# Shaping a nanobody against a DUF1488 protein

The target is a DUF1488 domain-containing protein from Pararobbsia alpina, and the sequence used here may be a single domain of it. The site consists mostly of helical residues, with a short loop among them, and presents both aromatic and charged side chains. The binder is a 119-residue nanobody.

Target sequence: MNIKLSTEPTLSGDGQFLEFVTEVNGREVRCALAREALETWFWVPPDAALSRLTRAYLDGSKRIAVVLERRIVKQAAEPVVLRAEHFSG

Starting binder: QVQLVESGGGLVQAGGSLRLSCAASGYTSSIILMGWYRQAPGKERELVAGISIVLGFIYYADSVKGRFTISRDNAKNTVYLQMNSLKPEDTAVYYCAARLLSSPRKLYWGQGTQVTVSS

A model of the two together, with the target as the first chain:
Amino acid sequence: MNIKLSTEPTLSGDGQFLEFVTEVNGREVRCALAREALETWFWVPPDAALSRLTRAYLDGSKRIAVVLERRIVKQAAEPVVLRAEHFSG
Amino acid sequence: QVQLVESGGGLVQAGGSLRLSCAASGYTSSIILMGWYRQAPGKERELVAGISIVLGFIYYADSVKGRFTISRDNAKNTVYLQMNSLKPEDTAVYYCAARLLSSPRKLYWGQGTQVTVSS
Repeated sequence: MNIKLSTEPTLSGDGQFLEFVTEVNGREVRCALAREALETWFWVPPDAALSRLTRAYLDGSKRIAVVLERRIVKQAAEPVVLRAEHFSG
Repeated sequence: QVQLVESGGGLVQAGGSLRLSCAASGYTSSIILMGWYRQAPGKERELVAGISIVLGFIYYADSVKGRFTISRDNAKNTVYLQMNSLKPEDTAVYYCAARLLSSPRKLYWGQGTQVTVSS
């Protein structure tokens, strides 16, 4: 699967998700990465601003892409949501 | 419920190297993060380097990138911080920290080890 993560994620209105898009085989897929997943697994402090969340997302993009690939297979509806639990396995 | 023991601190001249070790014991099966913070006099404790045990993701503070390397022994619950090209600004108490999946909003701390870099 050829996954390319966008470099300009945005914060959801409630501040609980980092929203981004990925391209899968020429198709754009809307995605959301839970803030708590970044806090749990990627050394992000509580209540971090968008810039710190974006740094972790970019620095961790290889691992996020692996988890995202598995989630895209399992979840038909958009946004495809990544939570902390999806990184443990 | 987990204990962290640091070692390897000391006095070193600028440009020198030190390797810190942090051994975890107790309830170690739940550890998902291990890393190093430091605190210089009059400053707040700052994250220096960290590893996600399961994911292999590694974080470095900008001030140490290219000079410090965090690593882990796969057979042990031990992480290392190799500190090269040390500067007086690196002088601090270095603390090992761990996060357990069972308590994801809490960090467990070691007692700290002093690193002093003389000019």

Nothing here has been measured: every structure and every effect on binding comes from computational prediction. Residues are numbered sequentially along each chain, without an antibody numbering scheme. Each step makes one edit to the binder and compares it with the current lead, the best design up to that point.

## CDR1 and CDR2 at the target's tryptophans

The first step is V54I, in CDR2, where valine rests against the target's W41. The variant scores about level with the starting design, which remains the lead. Isoleucine keeps the same contact, while binder I32 loses touch with target T40. The extra carbon seems to find nothing useful to do.

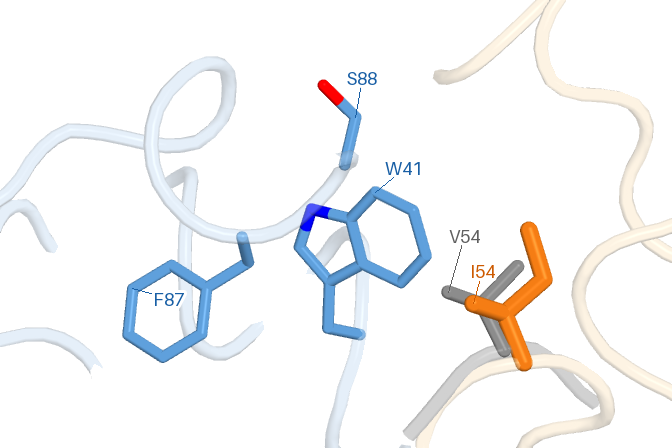
V54I near target W41, F87 and S88, with the old side chain in gray, the new one in orange and target residues in blue. The close-ups each come from a single predicted structure, whose polar contacts are dashed; a bond that most other predictions lack is treated as absent in the text.

Also in CDR2, F57 lies across target F42, W43, D59 and G60. The edit F57W is predicted to weaken binding greatly and is dropped. The variant has no reliable placement on the target, so we can only suspect that the larger ring is hard to accommodate.

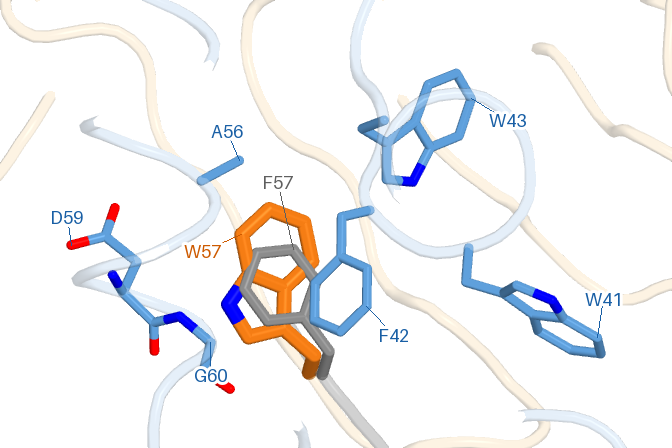
F57W with target F42, W43, D59 and G60.

L33Q changes a CDR1 leucine that touches both target tryptophans, W41 and W43. It scores far below the current lead, and its binding arrangement is uncertain. A polar amide is probably a poor substitute for hydrocarbon against these rings.

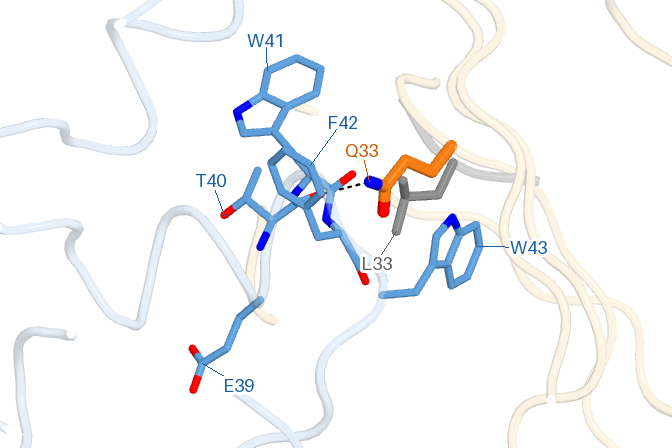
L33Q with target W41, F42 and W43.

S52, in CDR2, hydrogen-bonds to the backbone of target W41. With S52I, the binder is predicted to bind much more weakly. No convincing complex emerges, but isoleucine has no hydroxyl to make that bond, and its bulk may also crowd the target's main chain.

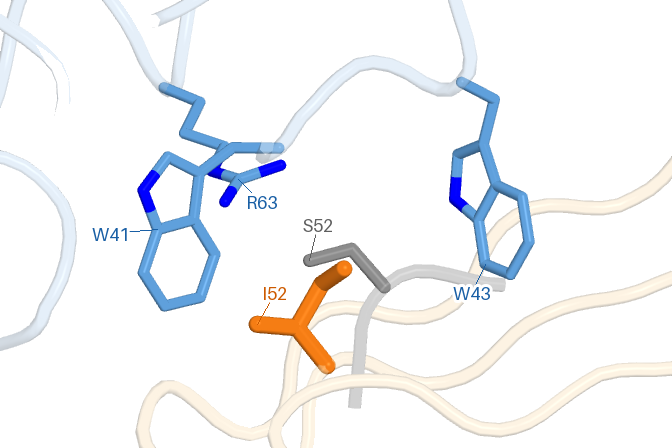
S52I with target W41, W43 and R63.

## CDR2 and the target's arginines

G56D places a side chain at a CDR2 position where glycine makes no consistent contact with the target. This edit is predicted to strengthen binding and is carried forward. The aspartate forms a salt bridge with target R63, so the likely gain is a new charge pair that displaces no existing contact.

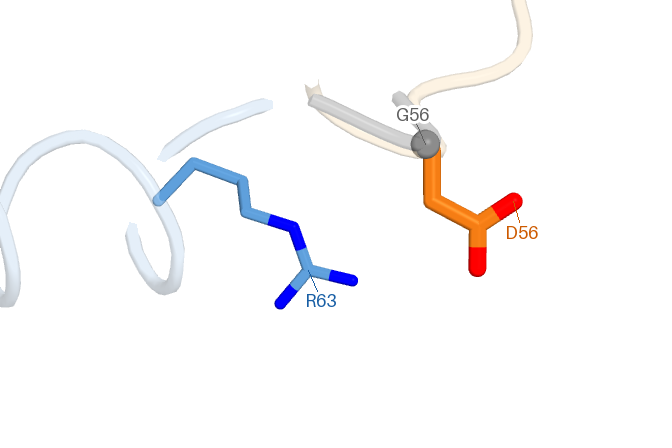
G56D with target R63.

Binder Y59, at the end of CDR2, lies against target W43, R52 and R55. Changing it to glutamate, Y59E, is predicted to impair binding severely, and the edit is set aside. The model cannot place this variant with confidence. Although an acid might seem to suit the arginines, the broad tyrosine ring probably supplies packing that charge cannot replace.

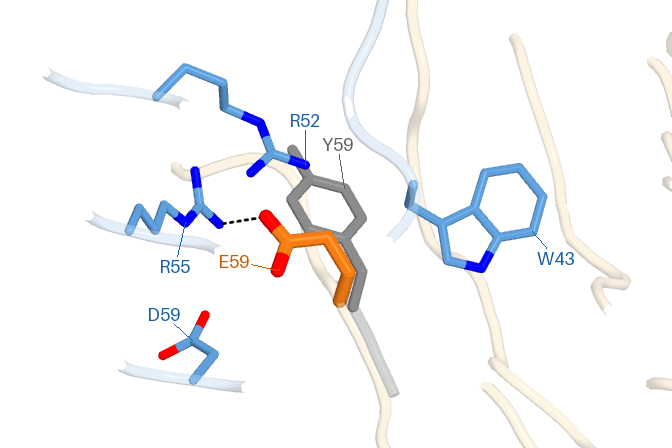
Y59E with target W43, R52, R55 and D59.

Next comes L55I. This CDR2 leucine contacts target W41, F42 and F87, and makes a backbone hydrogen bond with target R63. The variant is predicted to bind much more tightly and becomes the current lead, carrying both G56D and L55I. Isoleucine keeps the aromatic contacts and packs against R63, though the hydrogen bond disappears. The two side chains are isomers, so shape is the likely explanation: branching nearer the backbone may fit this hollow better.

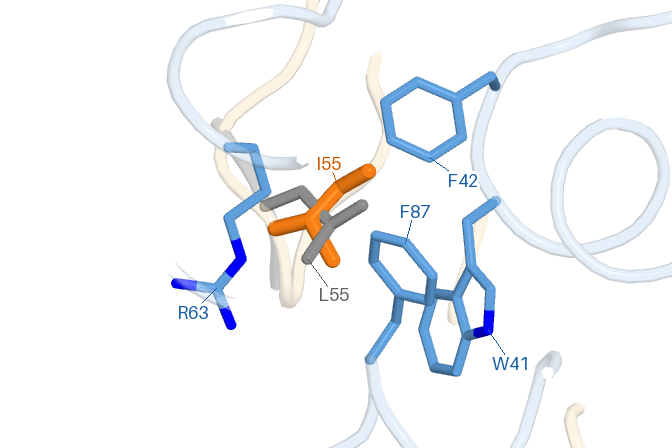
L55I with target W41, F42, R63 and F87.

## CDR3 and CDR1 around W41 and W43

In CDR3, L101 leans on target W41. L101Y leaves predicted binding essentially unchanged, so the lead keeps its leucine. Tyrosine touches target T40 as well as W41, a reminder that an added contact need not bring a benefit.

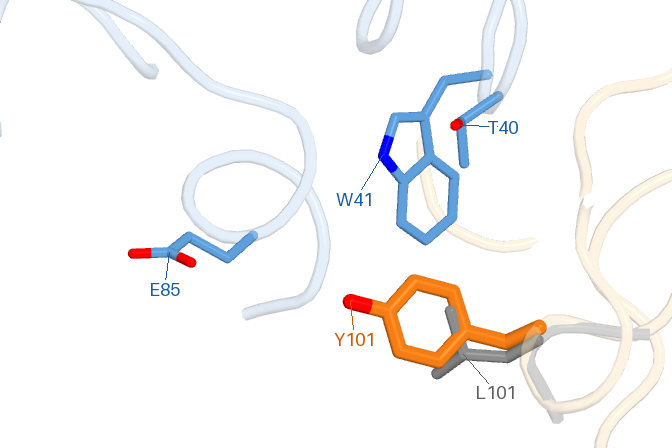
L101Y with target T40, W41 and E85.

L33I applies the leucine-to-isoleucine swap to the CDR1 residue that spans target W41 and W43. It scores far below the current lead. Isoleucine reaches W43 but no longer W41, and binder I51 loses its backbone hydrogen bond to W43. A new hydrogen bond from binder R99 to the backbone of target T40 does not compensate. The branching that suits position 55 apparently disturbs the fit here.

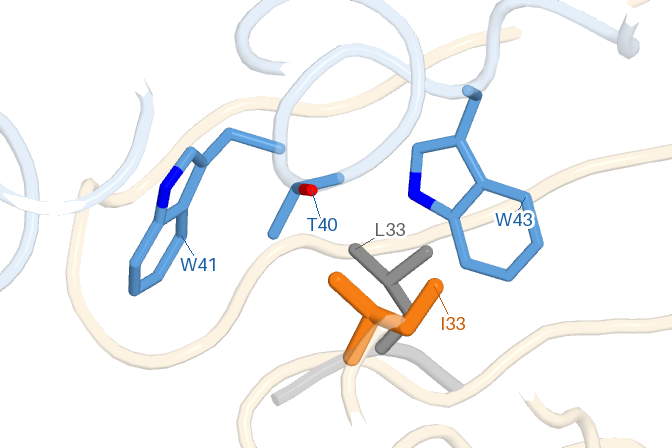
L33I with target T40, W41 and W43.

The neighboring CDR1 residue, M34, only grazes target W43. M34F is predicted to weaken binding and is not kept. Phenylalanine makes equally little contact, so the interface does not explain the loss. This position usually points into a nanobody's core, where a rigid ring might shift the loop.

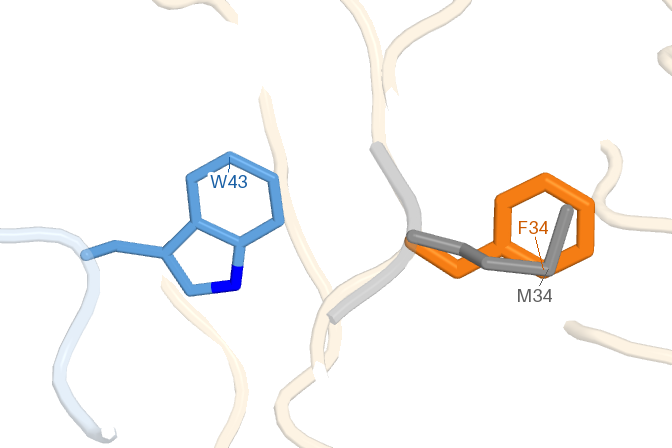
M34F with target W43.

L33Y puts an aromatic ring in place of the leucine lying against target W41 and W43. The variant is predicted to bind far more weakly, and no dependable arrangement of the two proteins is found. Aromatic rings can pack well together, but tyrosine may be too large and flat for this space.

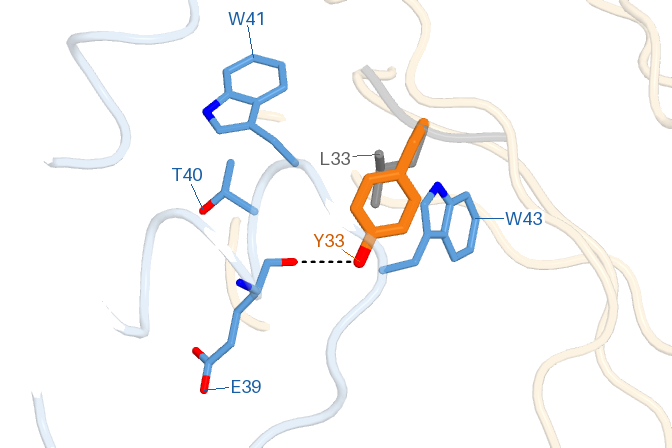
L33Y with target T40, W41 and W43.

## The aromatic patch and its rim

F57W is now made in the lead containing D56 and I55, where binder F57 touches target F42, D59 and G60. It scores below that lead, so phenylalanine stays. This time the complex can be modelled: tryptophan retains those contacts, adds target W43 and hydrogen-bonds to the backbone of target D59. The added contacts do not account for the loss, though both attempts are consistent with a surface better suited to the smaller ring.

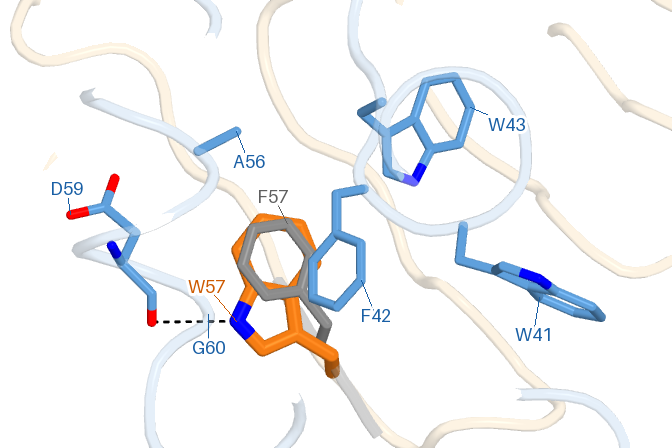
F57W with target F42, W43, D59 and G60.

With L33M, the leucine against target W41 and W43 gives way to an unbranched side chain of similar size. The edit is predicted to impair binding sharply. Methionine still touches both tryptophans, but the backbone hydrogen bond between binder I51 and W43 is lost. Leucine's shape may help hold W43 in position for that bond.

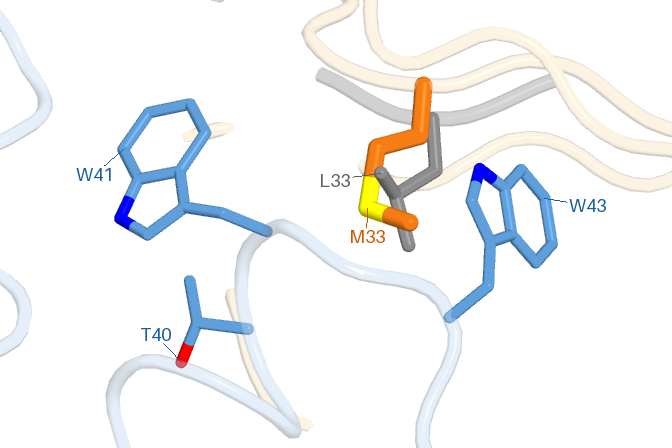
L33M with target T40, W41 and W43.

G50, at the start of CDR2, has only a glancing contact with target W43. G50L scores far below the current lead, and the variant has no trustworthy position on the target. Glycine probably leaves room for the tryptophan, so a residue with little contact can still matter by staying out of the way.

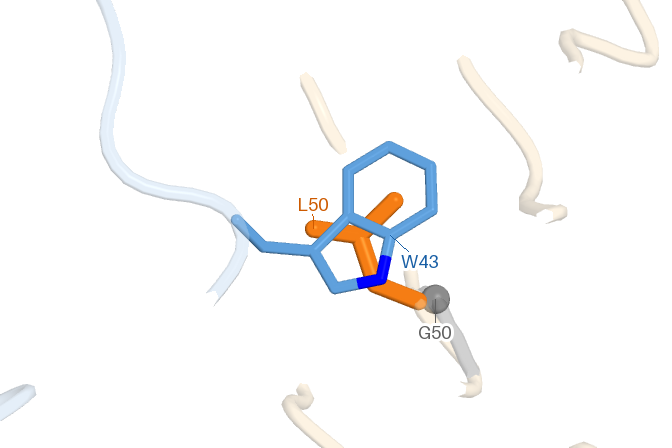
G50L near target W43, with the variant laid onto the earlier design's pose.

L33V shortens the side chain that meets target W41 and W43. It is predicted to weaken binding greatly, and leucine is retained. Valine still contacts both rings, so the contacts alone do not explain the drop. Taken with glutamine, isoleucine, tyrosine and methionine, it suggests that this position depends on leucine's particular length and branching as well as its nonpolar character.

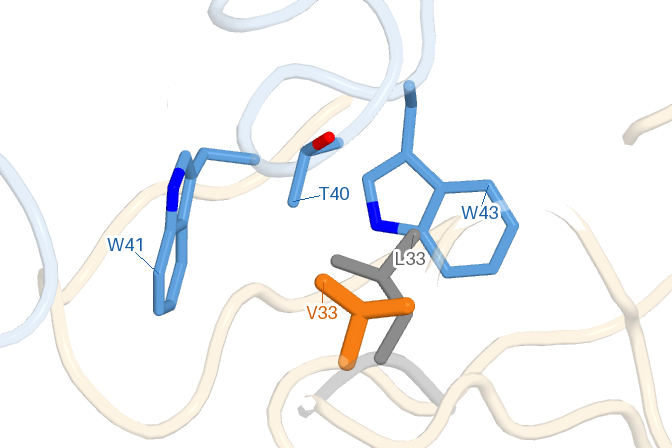
L33V with target T40, W41 and W43.

I55R introduces a positive charge where binder I55 nestles against target W41, F42, R63 and F87. The variant is predicted to bind much more weakly and is discarded. The arginine gives up the aromatic contacts, lies against the like-charged R63 and hydrogen-bonds to the backbone of target S88 and G89. Elsewhere, binder L107 gains a contact with W43, but binder I51 and S52 lose their hydrogen bonds and V54 leaves W41. Charge repulsion and lost nonpolar packing probably combine to unseat CDR2.

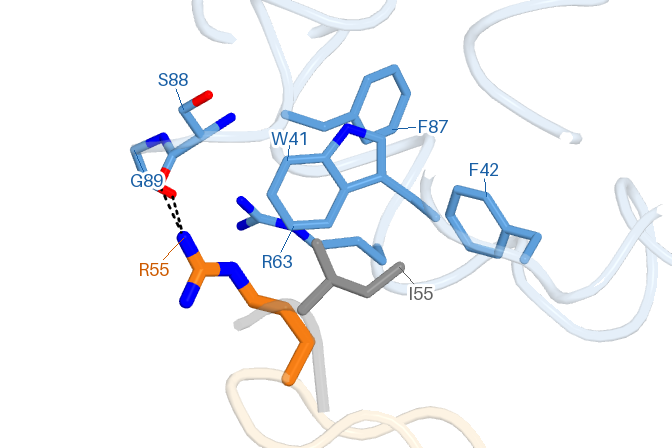
I55R with target W41, F42, R63, F87, S88 and G89.

## The assembled interface

The best design overall carries G56D and L55I, adjacent edits in CDR2. It scores far above the starting nanobody, although its predicted interface is only moderately confident.

Final binder: QVQLVESGGGLVQAGGSLRLSCAASGYTSSIILMGWYRQAPGKERELVAGISIVIDFIYYADSVKGRFTISRDNAKNTVYLQMNSLKPEDTAVYYCAARLLSSPRKLYWGQGTQVTVSS

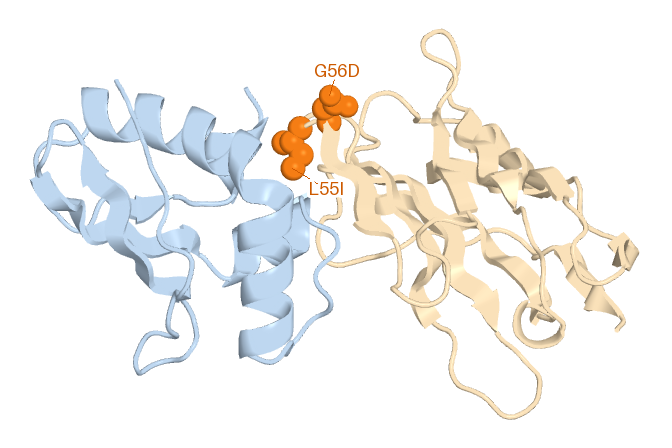
The final complex, with the target in pale blue, the binder in pale orange and the side chains that differ from the start as orange spheres.

## What this target wants from a binder

The predictions favor a close nonpolar fit around target W41, F42 and W43. Binder position 33 is best as leucine, touching both tryptophans. Position 55 prefers isoleucine, against W41, F42, R63 and F87, and position 57 prefers phenylalanine to tryptophan. Positions 54 and 101 are more forgiving, each accepting the larger side chain tried without a predicted gain.

Small residues belong where the chains approach closely: glycine at binder position 50, and serine at 52 for its hydrogen bond to the backbone of W41. Binder I51 adds a backbone hydrogen bond to W43, while framework residues Y37 and L47 pack against that ring, though none of these three was varied.

Charge helps selectively in the models. Aspartate at binder position 56 pairs with target R63, yet position 59 favors tyrosine over glutamate despite the nearby arginines. The changes to avoid are a positive charge at 55, bulky side chains at 50 and 52, phenylalanine at 34, and replacement of L33, even by a close chemical relative.